The binder covers a largely acidic surface of Immunity protein 68 from Bacillales, made of helices and loops, along with a hydrophobic patch and the protein's N-terminus.

Target sequence: MLKRKWEKNMYISKWWGDLIGGSDDSLALVDYLEQLDSTNVTLNQILKDLGLDVLLSEGDLKSGGSIGFDIKNANGTFRAELDIACSALIDLSAIVLESQKSGYVDLHDLDEDRKSRKLYIDASEEKRNLLRDELYKFSRDPLAYELAELVPVDDMKELAEKEKMIADELAPLS

Starting antibody Fv: VH: EVQLVESGGGLVQPGGSLRLSCEASEIALSFSNMNWVRQAPGKGLEWVSIIQPRGKTYYADSVKGRFTISRDNSKNTMYLQMNSLRAEDTAVYYCARLHWTDYFDFWGQGTLVTVSS VL: QSVLTQPPSVSAAPGQKVTISCSGSSSNIGDNDVSWYQQLPGTAPKLLIYDNSKRPSGIPDRFSGSKSGTSATLGITGLQTGDEADYYCGTFDDSLDAYVFGGGTKLTVL

Predicted starting complex, target first:
Amino acid sequence: MLKRKWEKNMYISKWWGDLIGGSDDSLALVDYLEQLDSTNVTLNQILKDLGLDVLLSEGDLKSGGSIGFDIKNANGTFRAELDIACSALIDLSAIVLESQKSGYVDLHDLDEDRKSRKLYIDASEEKRNLLRDELYKFSRDPLAYELAELVPVDDMKELAEKEKMIADELAPLS
Amino acid sequence: EVQLVESGGGLVQPGGSLRLSCEASEIALSFSNMNWVRQAPGKGLEWVSIIQPRGKTYYADSVKGRFTISRDNSKNTMYLQMNSLRAEDTAVYYCARLHWTDYFDFWGQGTLVTVSS
Amino acid sequence: QSVLTQPPSVSAAPGQKVTISCSGSSSNIGDNDVSWYQQLPGTAPKLLIYDNSKRPSGIPDRFSGSKSGTSATLGITGLQTGDEADYYCGTFDDSLDAYVFGGGTKLTVL
Repeated sequence: MLKRKWEKNMYISKWWGDLIGGSDDSLALVDYLEQLDSTNVTLNQILKDLGLDVLLSEGDLKSGGSIGFDIKNANGTFRAELDIACSALIDLSAIVLESQKSGYVDLHDLDEDRKSRKLYIDASEEKRNLLRDELYKFSRDPLAYELAELVPVDDMKELAEKEKMIADELAPLS
Repeated sequence: EVQLVESGGGLVQPGGSLRLSCEASEIALSFSNMNWVRQAPGKGLEWVSIIQPRGKTYYADSVKGRFTISRDNSKNTMYLQMNSLRAEDTAVYYCARLHWTDYFDFWGQGTLVTVSS
Repeated sequence: QSVLTQPPSVSAAPGQKVTISCSGSSSNIGDNDVSWYQQLPGTAPKLLIYDNSKRPSGIPDRFSGSKSGTSATLGITGLQTGDEADYYCGTFDDSLDAYVFGGGTKLTVL
């Protein structure tokens, strides 16, 4: 079906399916989640598996570029890539927000071609604050990111508005 | 500025094949809903096919089974493979981006395909 | 036969106003937002109106759009000779699972 109509199965459905969740990197991220052996996972484990923990601590997301990682499950080890690190972080932040709001995220809701599988993502306040702060950095200056060379300016501004909303809800400032 | 440049149009006999290309700049196809829209001489616009950022493809009924849309992200180029061409496929073929709220905001200049004996 | 019906042509004098209608059904205009495209002679189409009534940057406010029920209308005021073009409405059709255009309207400014 070319256009999904009125499918609002997730809290994040108001953002998911376009610049957030609608790319090849979004499918690679869902592939990663689908191949996990356990339905219970921590955000820390996800960040480590994707190599985002190192990138966030030692680098910056403005320069873009691919991140590569190995996926290990009962079927063996294979190599996957996320082409744009900041886009991957944005998608992950939305997924974490969904799990926080609904208690789980269902892979079928992220991609209609997937079988239903509910994941329970345990995200510490520290790790949610980390994601929030990166989303705020992006939302304040989206055109400083290499992604802006790949996405029209008006689309980047729309993405920045959506990201700020996700950041506000993921770890509210208090 | 976003630019979409089509190429590969020409004269072909009925039953023949042709491959169109659309090279994009300042916009990545891996983040874009990319389309072919055609216009027969003196006629209106007709949507032909879409390739979504995720790589899913859809076609108008008039071209299903004969046309294949594809892309090469490393070249930032979209293709339309047209097989079993018919006289009614004669048209200018436009490359166009569909915004996720369903409007075409970027268009190429078009490439002419003529199917004639 | 076009899924969306437009008059084949309209005309008016410079400075005048015209409207161009686009008639559809519940499966297209009734459920989905309408866009309008201008095609100047010998050129590619250009987005004129989106989301029923919004103008992209660079489109003057003498172009307007509206939607009611299963019909949409493009309005053009202060007509100029440079407005001579073909105008198309477009929207998604739920039943066809496809994007559809109107048959087009040729505007002549006399």

Every structure and outcome here comes from prediction, and nothing has been measured. Binder residues carry H: or L: for the heavy or light chain, target residues have no prefix, and numbering is sequential along each chain.

At the start, H:F31 lies against I84, L147 and V151, and H:W100 against D18, L19, D155 and E158. Basic heavy-chain residues pair with target carboxylates, while both chains surround the target's L2.

The first variant combines L:N32S, L:F92Y and L:D94Y and scores level with the start, which is retained. The hydrogen bond from L:N32 to K5 disappears, but L:Y94 rests on K3 and K5, and L:D31 gains a salt bridge to K5. L:Y92 keeps the packing on L2 and K3. Gains and losses may cancel.

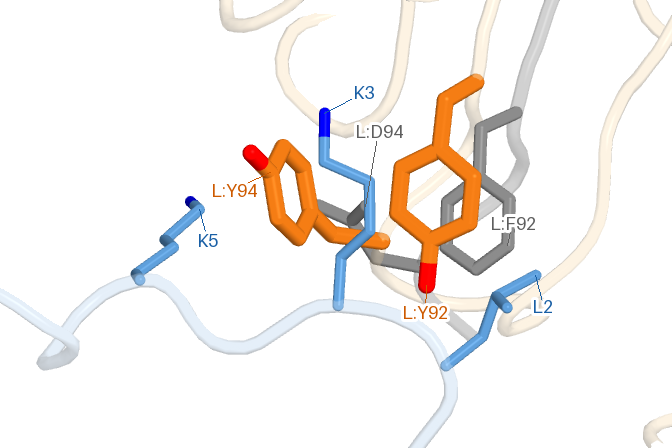
L:F92Y and L:D94Y near L2, K3 and K5, with old side chains gray, new ones orange and target residues blue. The close-ups each come from a single predicted structure, whose polar contacts are dashed; the text goes by what most predictions agree on, which may be fewer bonds.

With H:L29V, H:H99T and L:S95D, the design scores far below the start. No reliable pose emerges. Of the original residues, only H:H99 even brushes the target, at D155 and E158, so direct contacts do not explain the drop.

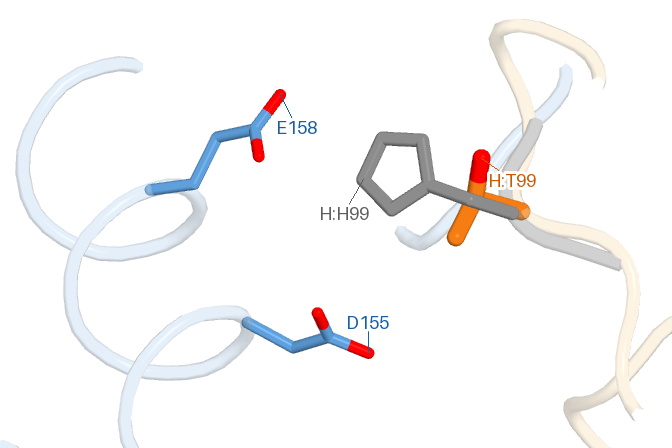
H:H99T beside D155 and E158, overlaid on the earlier pose.

H:Y58T, H:H99G and L:Y99W together score above the start and are carried forward. H:T58 packs against L2 where the tyrosine met M1, and L:W99 also reaches L2. The pose shifts, adding a backbone hydrogen bond between H:S30 and D24, though H:R54 loses its salt bridge to D111. Better burial of L2 or extra freedom from glycine could be responsible.

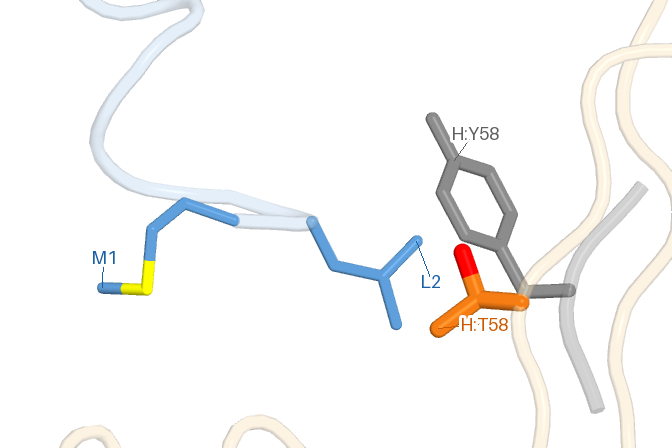
H:Y58T with target M1 and L2.

Adding H:A28S, H:N33D and the reversion H:T58Y is superior by the score, making this the best design so far. The restored tyrosine covers M1 and L2 and hydrogen-bonds to the M1 backbone, so threonine may not have driven the previous gain. H:S28 preserves the backbone bond to L150, and H:S30 gains a further hydrogen bond to D24. H:D33 sits near the like-charged D18 and may merely be tolerated.

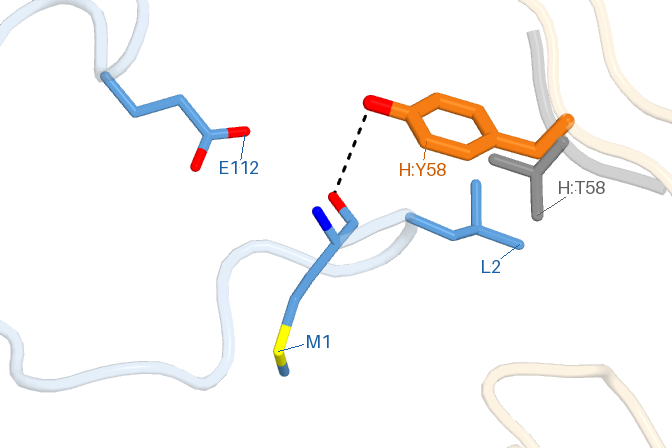
H:T58Y with M1, L2 and E112.

The variant carrying H:I27F, H:D102Q and L:S57L scores far below the best design so far. It cannot be placed with confidence. Previously, H:I27 packed against L150, V151 and P152, H:D102 paired with K3, and L:S57 hydrogen-bonded to D154. Crowding by the ring or loss of either polar interaction could be the cause.

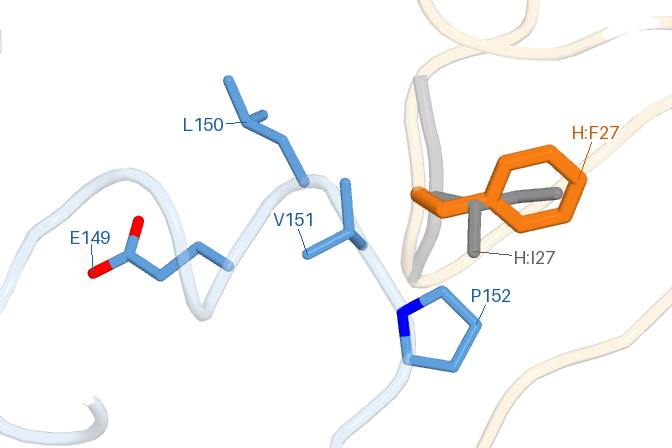
H:I27F on the earlier pose, near E149, L150, V151 and P152.

H:P53V, H:R97Y and H:F106L give a design that is far inferior by the score. Tyrosine replaces the salt bridge to D155 with a hydrogen bond, and H:L106 still meets P152. H:V53 lacks proline's contact with D24, and H:S30 also lets go of that aspartate. New hydrogen bonds from H:Y103 to D155 and L:Y50 to E158 apparently cannot compensate.

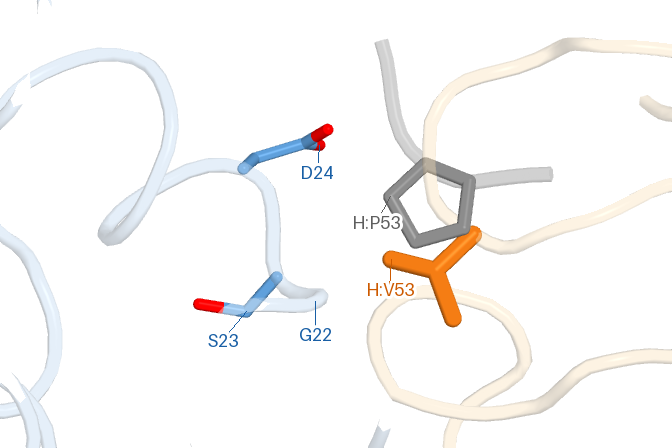
H:P53V alongside G22, S23 and D24.

Combining H:S28L, H:R54K and L:D97T scores far below the best design so far. Lysine keeps arginine's contacts, including the D31 salt bridge, and H:L28 adds packing on I84. However, L:T97 loses the hydrogen bond to the L2 backbone, and contacts lapse between H:I27 and V151, H:S30 and D24, and H:F31 and L147. The bulkier leucine may unsettle its loop.

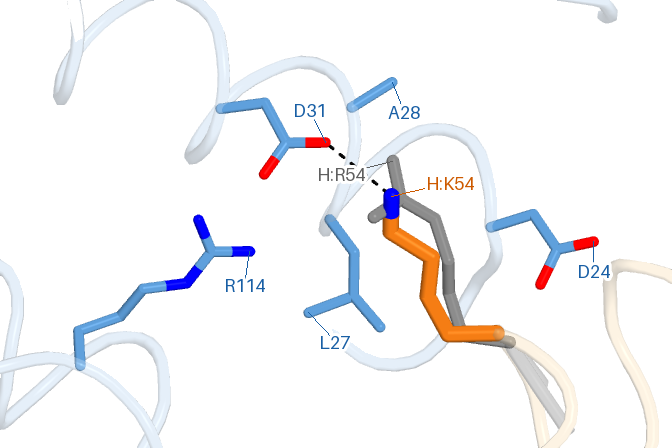
H:R54K among D24, L27, D31 and R114.

H:D102L, H:Y103W and L:D31Q are together inferior by the score. The salt bridge from H:D102 to K3 goes, as do glancing contacts with D155 and K5. None of the new side chains engages the target steadily, so the added hydrophobic surface seems to buy nothing beside these charged residues.

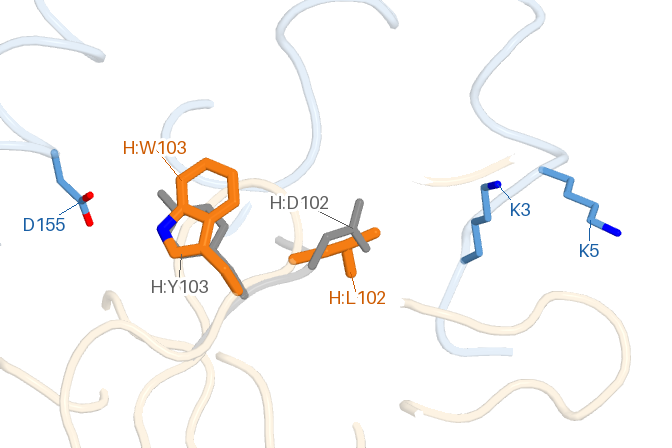
H:D102L and H:Y103W with K3, K5 and D155.

The pair L:S57P and L:F92Y scores below the best design so far. Proline has neither a hydroxyl nor a backbone NH, and serine's hydrogen bonding to D154 vanishes. L:Y92 only grazes L2, where phenylalanine packed against L2 and K3. Since L:F92Y also appeared in the neutral first variant, proline is the likelier cause.

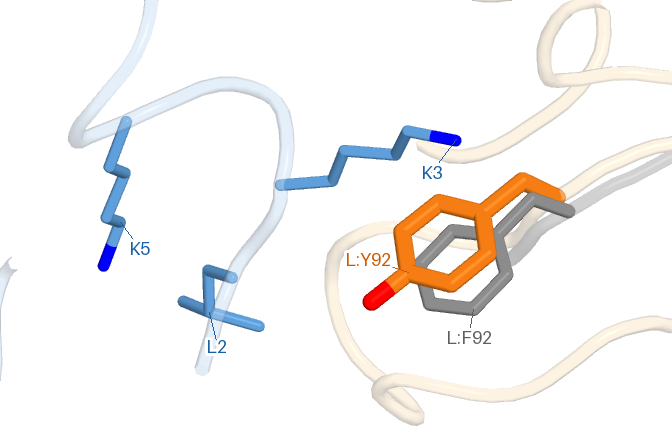
L:F92Y next to L2, K3 and K5.

A variant with L:D94F and L:W99Y is inferior by the score. L:F94 loses a faint contact with K5, while L:Y99 skims L2 much as tryptophan does by this stage. The cost may be indirect: the pose moves, separating H:I27 from V151 and H:F31 from L150, and breaking the backbone hydrogen bond from L:S57 to D154.

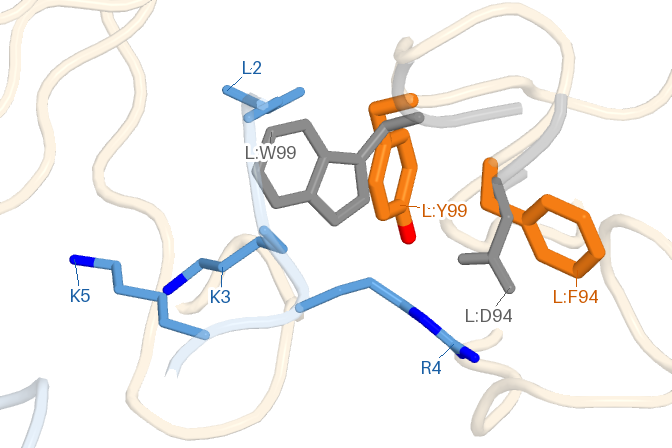
L:W99Y and L:D94F beside target residues L2 through K5.

H:S30R with L:P56I scores far below the best design so far. The prediction settles on no trustworthy pose. L:P56 had little contact with D154, whereas H:S30 fitted closely against D24, with hydrogen bonding that included the backbone. Arginine suits the local charge but may be too long for that fit.

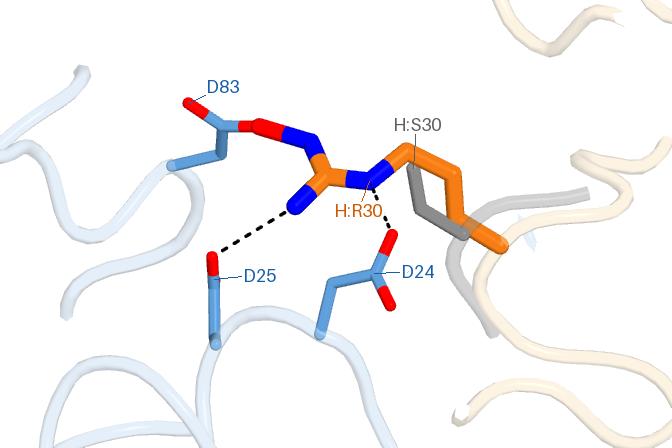
H:S30R near D24, D25 and D83.

Introducing L:N32G and L:D94N leaves the design inferior by the score. Neither new residue holds a contact, and only a marginal approach from L:D94 to K5 is lost. The contacts offer no clear explanation.

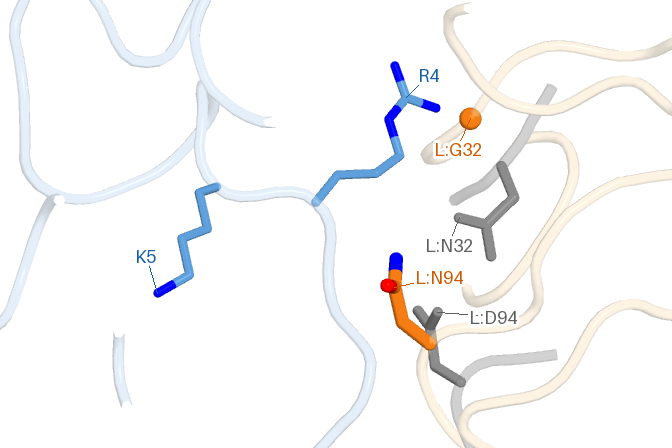
L:D94N and L:N32G with R4 and K5.

The combination of H:F106Y, L:D97G and L:W99F is far inferior by the score. Its placement is uncertain. Before the edits, H:F106 rested on P152, L:D97 packed against L2 and hydrogen-bonded to its backbone, and L:W99 lightly touched it. Losing the aspartate is a plausible cause, as the L:D97T variant also fell sharply, but neither variant isolates it.

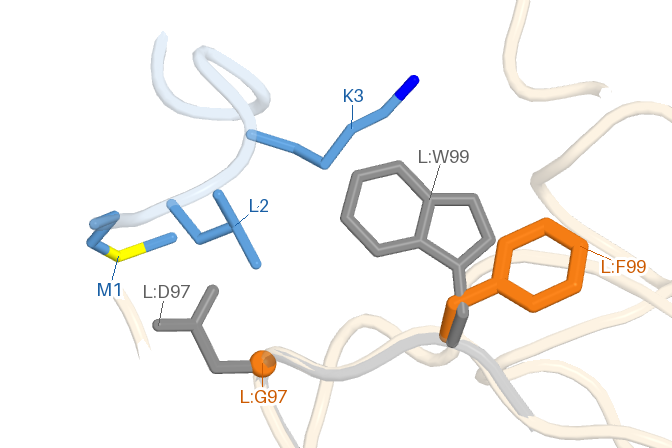
L:D97G and L:W99F superimposed on the earlier pose, with M1, L2 and K3.

With H:I27N, H:F31L and L:Y50F, the variant scores far below the best design so far. It yields no dependable pose. H:I27 and H:F31 had covered the patch formed by I84, L147, L150, V151 and P152, while L:Y50 scarcely reached E158. A polar asparagine and a smaller leucine probably cover this nonpolar surface poorly.

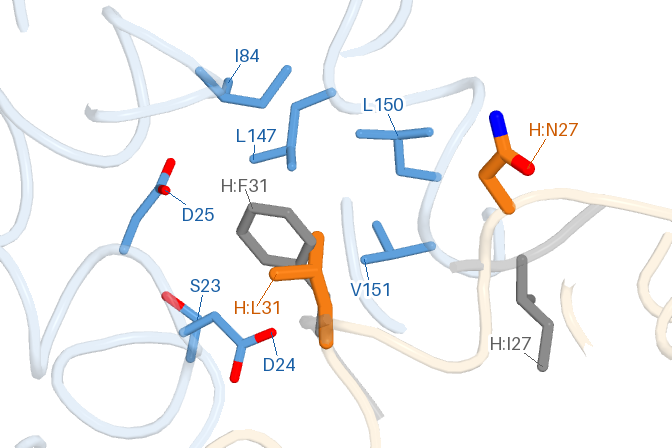
H:F31L and H:I27N on the earlier pose, near S23, I84, L147, L150 and V151.

H:Y103R with L:S53N scores above the best design so far, and both edits are kept. Where tyrosine only brushed D155, H:R103 forms a salt bridge with E158. Neither L:S53 nor L:N53 has a steady contact, so the new charge pair on this acidic helix is the likelier source of the gain.

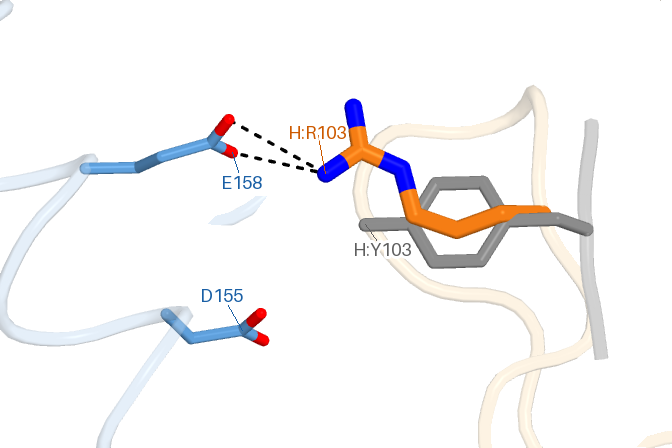
H:Y103R with D155 and E158.

On that background, H:W100I, L:Y50R and L:D94S are inferior by the score. Isoleucine retains D18 and L19 but gives up tryptophan's packing on E158, L159 and K162 and its hydrogen bond to D155. L:S94 loses the salt bridge that L:D94 now makes with K3. L:R50 pairs with E158, but L:D51 also comes near that glutamate, which may offset the benefit.

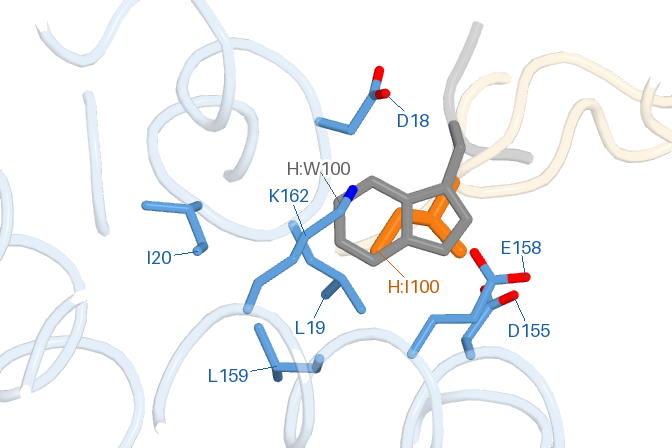
H:W100I among D18, L19, D155, E158, L159 and K162.

The best design overall is the one completed by H:Y103R and L:S53N, which also carries H:A28S, H:N33D, H:H99G and L:Y99W. It scores far above the start, and its predicted interface is confident.

Final sequences: VH: EVQLVESGGGLVQPGGSLRLSCEASEISLSFSDMNWVRQAPGKGLEWVSIIQPRGKTYYADSVKGRFTISRDNSKNTMYLQMNSLRAEDTAVYYCARLGWTDRFDFWGQGTLVTVSS VL: QSVLTQPPSVSAAPGQKVTISCSGSSSNIGDNDVSWYQQLPGTAPKLLIYDNNKRPSGIPDRFSGSKSGTSATLGITGLQTGDEADYYCGTFDDSLDAWVFGGGTKLTVL

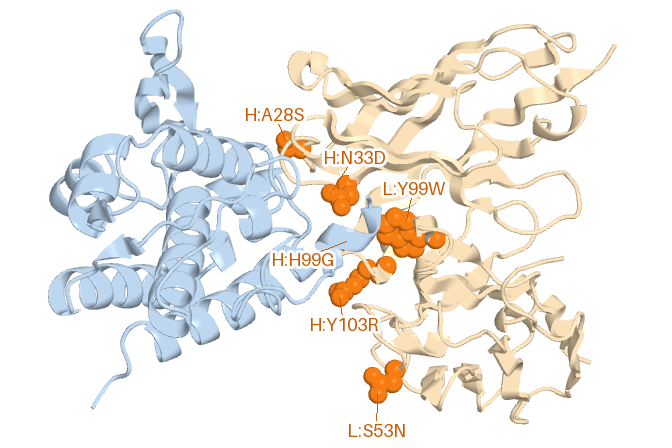
The whole final complex, with the target pale blue, the binder pale orange and side chains that differ from the start as orange spheres.

Because every variant bundles edits, the preferences at single positions remain inferences. The predictions favor hydrophobic cover for the patch around I84, L147 and L150 to P152, supplied by H:I27, aromatic H:F31 and H:F106. They favor compact residues at H:S28, H:S30 and H:P53, where the binder lies close to L150 and D24, and a large aromatic at H:W100, spanning L19 and the helix bearing E158.

On that helix, the favored partners are arginines: H:R97 for D155 and H:R103 for E158, with L:S57 donating hydrogen bonds to D154. H:R54, H:K56 and H:R71 supply positive charge for D31, D111, D113 and D24. The target's N-terminus calls for nonpolar and aromatic side chains around L2, including H:Y58 and L:F92, with L:D97 bonding to the backbone and an acidic partner near K3.

The predictions argue against adding bulk at H:I27, H:S28 or H:S30, shrinking H:F31 or H:W100, or removing the polar partners of D154, D155 and the N-terminus. Variants that gain new contacts while disturbing these anchors still score below the designs they come from.